# Minibinder mutations against a Streptococcus chemotaxis protein

The target was a chemotaxis protein from Streptococcus, or possibly one domain of it.

Target sequence: MAKIEATKMGAETLRKLASDLKNSNDNLQICSNTLKSSILGLDNLGDFSVQIMDIVEQIAASQVQGSESVEQLCGRLNTLATKIESICDSL

Starting binder: SDRLEEIGSALDELLRFSPPFSEVVKERIARLLYYAVRYDENPTEENRRALREALDAFEEALRESR

Predicted structure:
Amino acid sequence: MAKIEATKMGAETLRKLASDLKNSNDNLQICSNTLKSSILGLDNLGDFSVQIMDIVEQIAASQVQGSESVEQLCGRLNTLATKIESICDSL
Amino acid sequence: SDRLEEIGSALDELLRFSPPFSEVVKERIARLLYYAVRYDENPTEENRRALREALDAFEEALRESR
Repeated sequence: MAKIEATKMGAETLRKLASDLKNSNDNLQICSNTLKSSILGLDNLGDFSVQIMDIVEQIAASQVQGSESVEQLCGRLNTLATKIESICDSL
Repeated sequence: SDRLEEIGSALDELLRFSPPFSEVVKERIARLLYYAVRYDENPTEENRRALREALDAFEEALRESR
């Protein structure tokens, strides 16, 4: 009984982690879009515009790669939590 | 300014979760974008020089982090 309840609490922990990771990942995408949009709104940079935008795109690109991995991890965490809950419920 | 606050908030979140950048490189990015906004708001030759220097410092920090 105590082990089954602890295992169910483990599944709830995995779902919470997946939710927190998804929320953090969604927020980083919003931040990336905001940064790009804000820098594009600077009209007086002249020749600097290309270099600065390239730097901003590098920052954004590193987040896109991490975002895809986080989405896959979130899916795996939720699938594992569901399997654990199903096993616990069948007992 | 509202523009600077918006850029700063977005950058802080992105760099918190960007492990490939050293702390020095992260600081240089913040300085670079600060001076980009300063030059955009007031495009004097003095501010142009400051932005150039910030850009050069970022590129040097990036080279040293490799």

All structures and effects on binding were computed with a model, not measured.

## Step 1: p.Leu62Gln

Leu62, in the binder's third helix, had no stable contact with the target. With p.Leu62Gln, predicted affinity rose, and the variant became the running best. Gln62 formed a hydrogen bond to target Gln58. That polar pairing probably outweighed losses elsewhere: binder Ala10 no longer met target Leu35, and binder Glu13 lost its hydrogen bond to target Asn27.

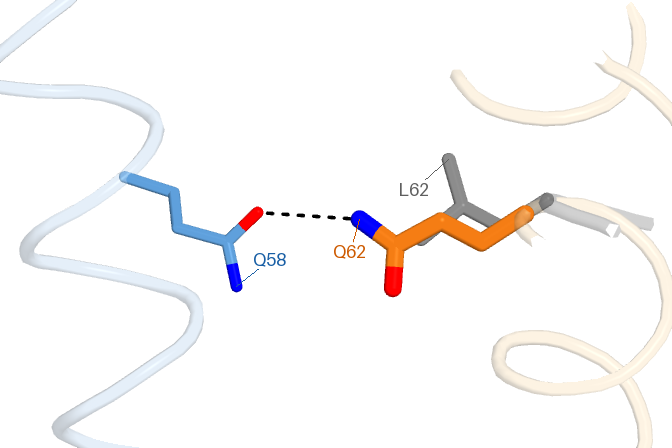
The p.Leu62Gln site beside target Gln58, with the old side chain in gray, the new one in orange and the target in blue. These views use one predicted model apiece and draw its polar contacts as dashes; the discussion ignores those that don't recur across predictions.

## Step 2: p.Leu55Lys

This mutation placed a charge in the third helix, where binder Leu55 rested against target Phe48 and Gln51. Predicted affinity fell sharply, and leucine stayed. The variant could not be placed reliably on the target. Lysine was probably a poor substitute for a branched hydrocarbon beside the aromatic ring.

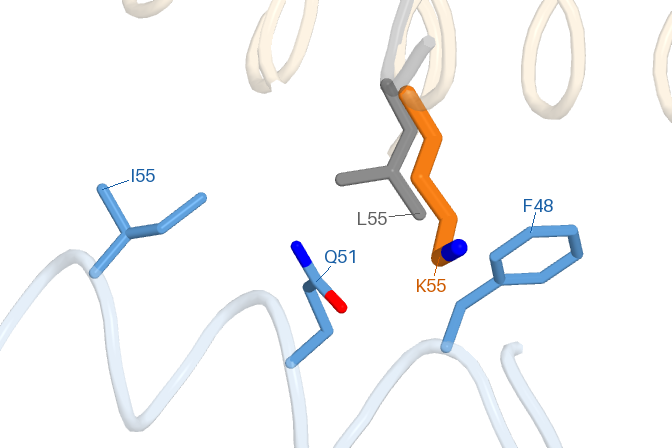
The p.Leu55Lys site with target Phe48, Gln51 and Ile55.

## Step 3: p.Pro20Glu

Binder Pro20, in the loop after the first helix, only grazed target Ser62. Changing it to glutamate brought a predicted gain and was carried forward. Glu20 hydrogen-bonded to that serine, which proline's side chain cannot do, and this likely accounted for the improvement.

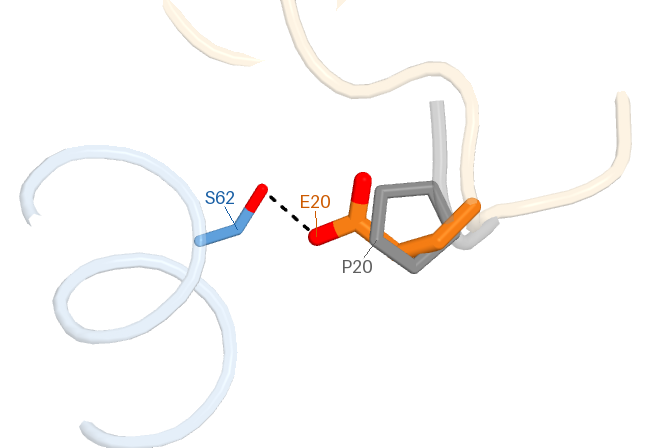
The p.Pro20Glu site beside target Ser62.

## Step 4: p.Leu14Asp

Aspartate replaced Leu14 of the binder's first helix, which nestled among target Leu28, Cys31, Ser32, Leu35, Ile59 and Gln63. The predicted loss was large, and the running best stood. No dependable binding mode emerged, probably because burying a carboxylate in this largely nonpolar pocket would strip it of water with little compensation.

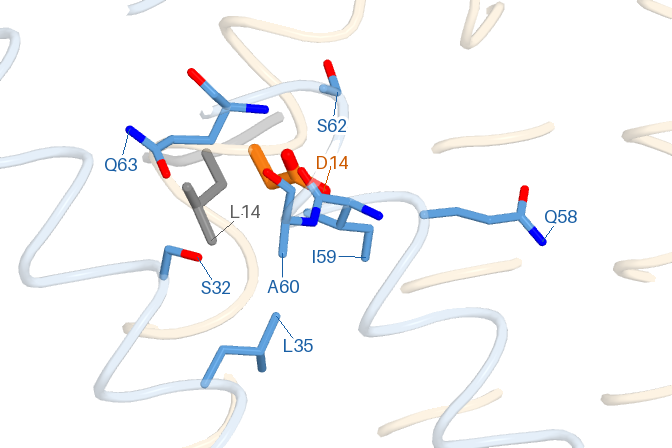
The p.Leu14Asp variant laid onto the earlier pose, near target Ser32, Leu35, Ile59 and Gln63.

## Step 5: p.Leu51Gly

This step removed the side chain of binder Leu51, which touched target Phe48 and Ile52 from the third helix. Predicted affinity was about the same, and the mutation was not kept. Gly51 only brushed target Phe48, and binder Arg48 and Leu55 lost contact with that ring. Meanwhile binder Phe21 reached target Gln58, binder Leu32 reached target Ile52, and binder Ile29 shifted from target Ile59 to Ile55. This repacking may have offset the missing leucine.

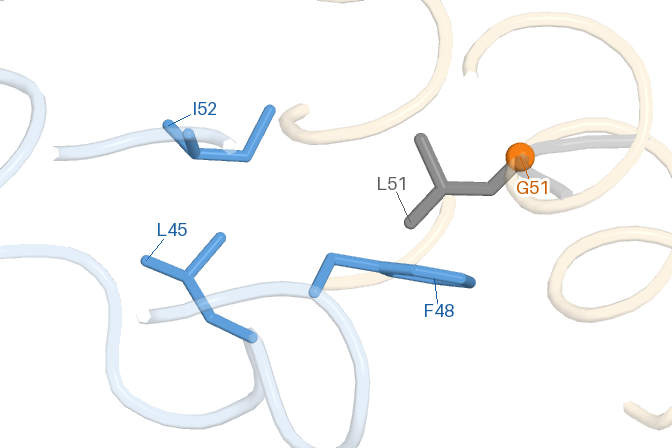
The p.Leu51Gly site with target Leu45, Phe48 and Ile52.

## Step 6: p.Arg3Ala

Near the start of the first helix, binder Arg3 hydrogen-bonded to the backbone of target Gly41 and lay against target Leu42. Trimming it to alanine lowered predicted affinity, so arginine remained. Ala3 made no lasting contact and was presumably too short to reach either partner.

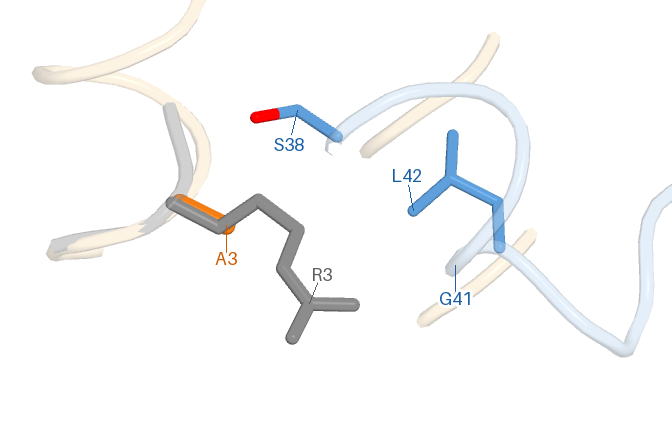
The p.Arg3Ala site with target Ser38, Gly41 and Leu42.

## Step 7: p.Ala36Tyr and p.Leu51Trp

Two large aromatics entered the binder together. Ala36, in its second helix, had lightly touched target Leu42, Leu45 and Ile52, while its Leu51 had sat against target Phe48 and Ile52. Predicted affinity dropped steeply, and both mutations were discarded. The model found no convincing complex. Crowding was a plausible cause, but neither mutation could be blamed individually.

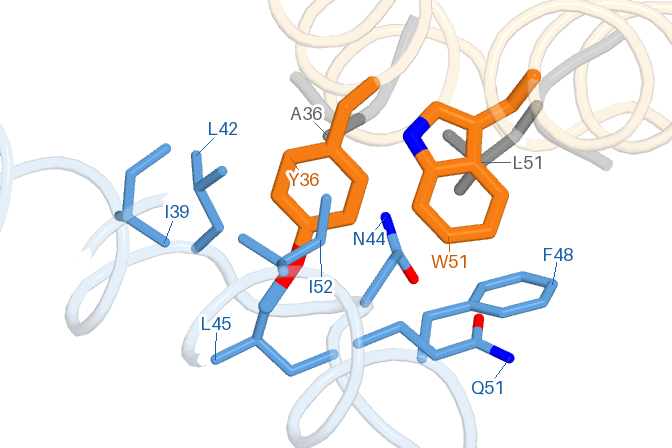
The p.Ala36Tyr and p.Leu51Trp sites near target Leu42, Leu45, Phe48 and Ile52.

## Step 8: p.Arg48Tyr and p.Phe58Leu

Both mutations lay in the binder's third helix, where Arg48 contacted target Phe48 and Phe58 contacted target Ile55. The pair produced a predicted gain and joined the running best. Each new residue kept its predecessor's partner, and binder Phe21, Ile29 and Leu32 gained contacts with target Gln58, Ile55 and Ile52, respectively. Tyrosine may have suited its aromatic neighbor, or the smaller leucine may have let the helices settle closer; their contributions were not separated.

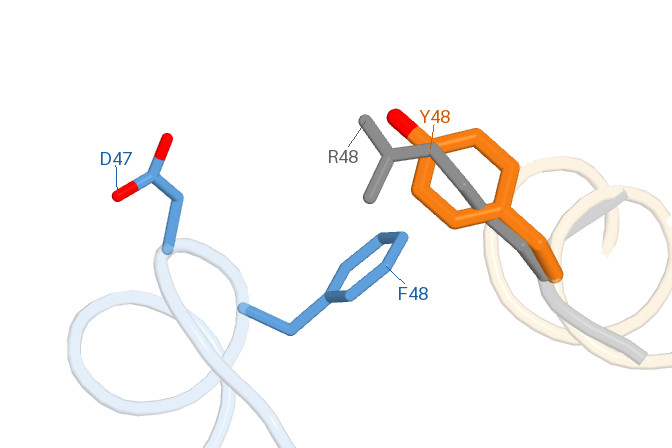
The p.Arg48Tyr site with target Asp47 and Phe48.

## Step 9: p.Leu51Glu and p.Leu58Met

Binder Leu51, against target Phe48, became glutamate, and binder Leu58, against target Ile55, became methionine. A large predicted loss followed, and both leucines were retained. The bound arrangement was uncertain. Placing an acid in a hydrophobic patch seemed a likelier cause than the conservative methionine, although neither was tested alone.

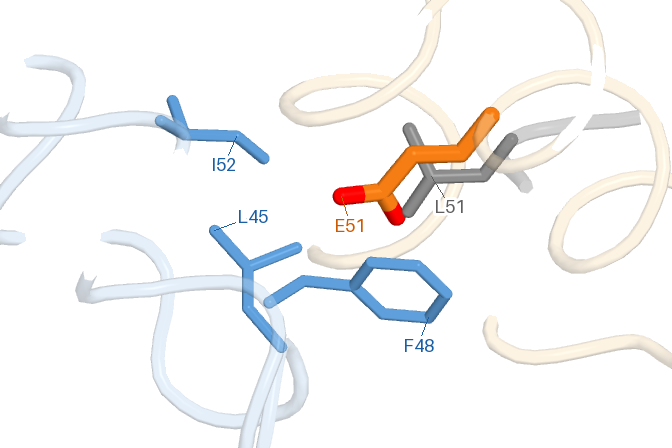
The p.Leu51Glu site, overlaid on the earlier pose, with target Leu45, Phe48 and Ile52.

## Step 10: p.Glu13Gly and p.Glu59Phe

This step replaced two binder glutamates: Glu13, which lay along target Leu28 and Cys31 from the first helix, and Glu59, which hydrogen-bonded to target Gln51 from the third. Predicted affinity fell far below the running best, and neither mutation was kept. Gly13 only skimmed the old partners, and Phe59 made glancing contact with target Gln51 and Ile55. Elsewhere, binder Ala10 regained target Leu35, binder Phe21 moved from target Gln58 to Ser62, and binder Ile29 left target Ile55. Lost packing, the missing hydrogen bond and glycine's tendency to loosen helices could all have contributed.

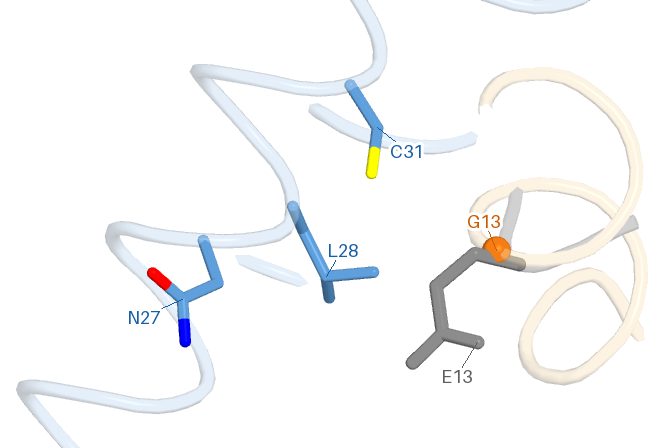
The p.Glu13Gly site with target Asn27, Leu28 and Cys31.

## Step 11: p.Phe17Ile

At the end of the first helix, binder Phe17 leaned on target Leu28. Isoleucine there gave a predicted loss and was set aside. Ile17 still met the same leucine, so the contacts did not explain the result. The broad ring may simply have covered it better.

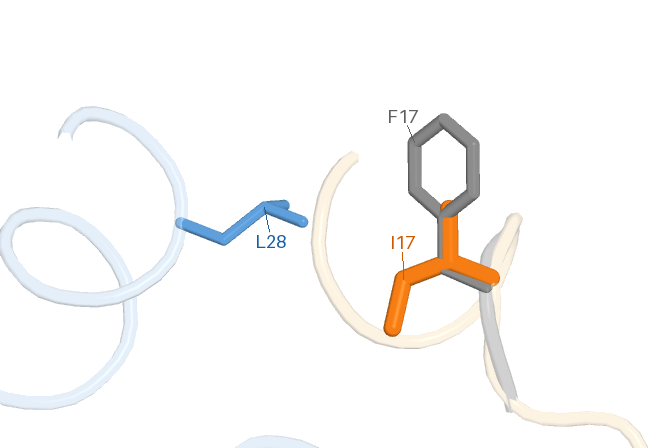
The p.Phe17Ile site beside target Leu28.

## Step 12: p.Ala10Asp

Aspartate replaced binder Ala10, which faced target Cys31 and Thr34 from the first helix. Predicted affinity held roughly steady, and the running best kept alanine. Asp10 retained both partners. Binder Ile7 picked up target Leu35 and binder Leu14 picked up target Leu28, while binder Glu6 lost its hydrogen bond to target Ser38 and binder Ile29 left target Ile59. This site may have been exposed enough for the charge to stay hydrated.

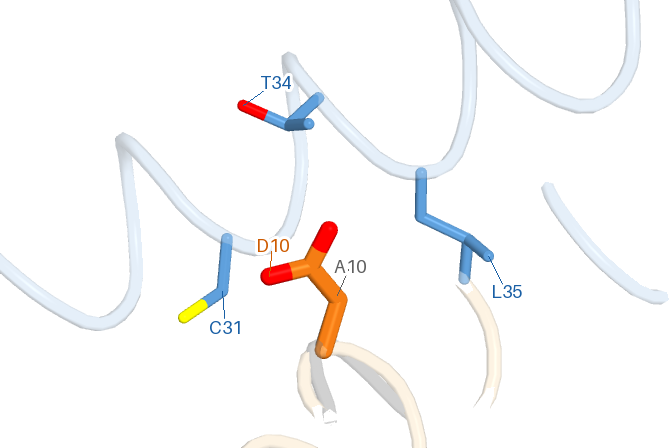
The p.Ala10Asp site with target Cys31, Thr34 and Leu35.

## Step 13: p.Arg52Phe

Binder Arg52, another third-helix neighbor of target Phe48, became phenylalanine. There was no appreciable change in predicted affinity, and arginine stayed. Phe52 met the same ring, but binder Leu55 lost contact with it, and binder Glu59 lost its hydrogen bond to target Gln51. These losses may have canceled any benefit from aromatic pairing.

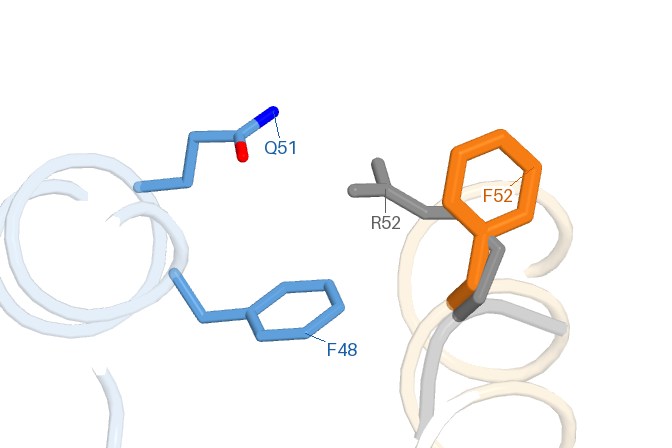
The p.Arg52Phe site with target Phe48 and Gln51.

## Step 14: p.Phe17Leu and p.Ala36Tyr

Before these mutations, binder Phe17 covered target Leu28, and binder Ala36 just reached target Leu42, Leu45 and Ile52. Together they caused a large predicted loss and were dropped. No trustworthy placement was found. Tyr36 was shared with step 7, which suggested too little room for a ring there, though it was never tested by itself and losing Phe17 may also have mattered.

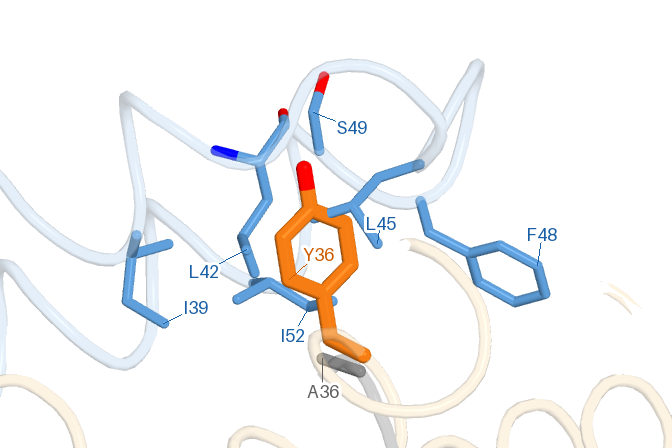
The p.Ala36Tyr site, superimposed on the earlier pose, near target Leu42, Leu45, Phe48 and Ile52.

## Step 15: p.Ile7Arg

Binder Ile7 sat against target Ser38 from the first helix. Predicted affinity fell with arginine in its place, leaving the running best unchanged. Arg7 kept that contact and added a hydrogen bond to the serine, but binder Glu6 lost its own bond to it. Binder Arg3 also parted from target Leu42, and binder Ile29 from target Ile59. The mutation apparently traded one hydrogen bond for another at the cost of packing.

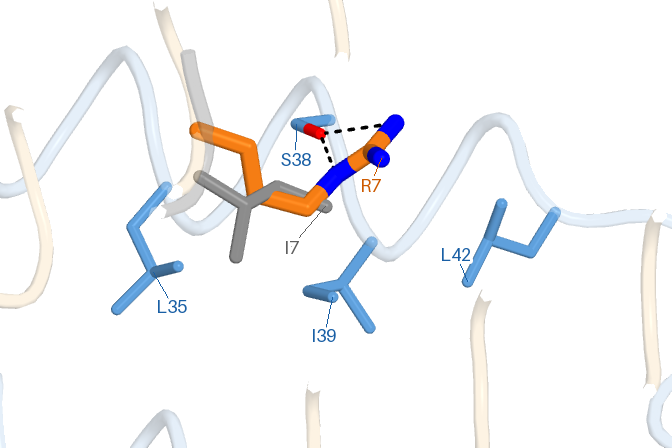
The p.Ile7Arg site with target Leu35, Ser38, Ile39 and Leu42.

## Step 16: p.Asp40Leu

Asp40, in the binder's second helix, touched Leu42 in a target loop and hydrogen-bonded to the backbone of target Asp43 and Asn44; its own backbone also bonded to Asn44. Leucine there lowered predicted affinity greatly and was rejected. The complex could not be modeled with confidence, probably because a nonpolar side chain could not replace the carboxylate's hold on the loop.

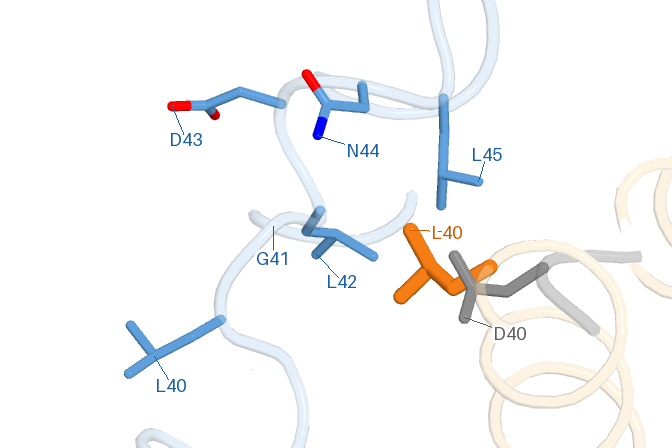
The p.Asp40Leu site near target Leu42, Asp43, Asn44 and Leu45.

## The design with p.Pro20Glu, p.Arg48Tyr, p.Phe58Leu and p.Leu62Gln

The overall best design emerged at step 8 and carried these four mutations. Its predicted affinity was far above that of the starting binder, and its interface was modeled with confidence.

Final binder: SDRLEEIGSALDELLRFSPEFSEVVKERIARLLYYAVRYDENPTEENYRALREALDALEEAQRESR

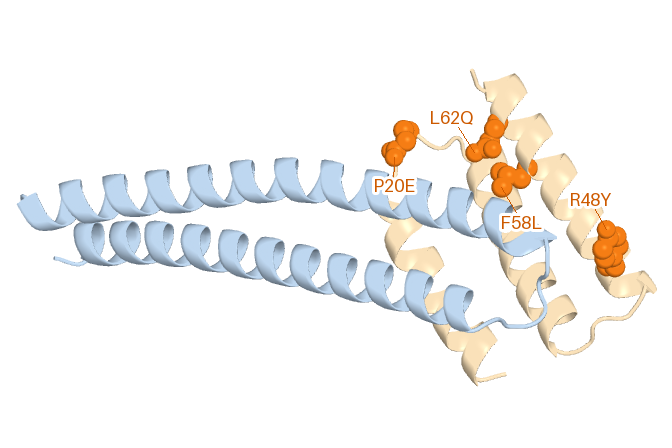
The final complex, with the target in pale blue, the binder in pale orange and the side chains that differ from the start as orange spheres.

## What this target wanted from a binder

The predictions favored hydrophobic contacts along the target's helices: binder Leu14 in the pocket around target Leu35 and Ile59, binder Leu55 beside target Phe48, and binder Phe17 over target Leu28. Binder Tyr48 and Leu58 were favored as a pair, against target Phe48 and Ile55.

Around that surface, they favored polar side chains able to reach a partner: binder Asp40 at the target loop's backbone, binder Arg3 near target Leu42, binder Glu20 at target Ser62 and binder Gln62 at target Gln58. Binder positions 10, 51 and 52 tolerated aspartate, glycine and phenylalanine, respectively, without a predicted gain.

The predictions argued against aspartate at binder position 14, lysine at 55 and leucine at 40, and less strongly against alanine at 3, arginine at 7 and isoleucine at 17. On the weaker evidence of paired mutations, they also discouraged bulk at 36, an acid or large ring at 51, and replacing Glu13 and Glu59 together with glycine and phenylalanine.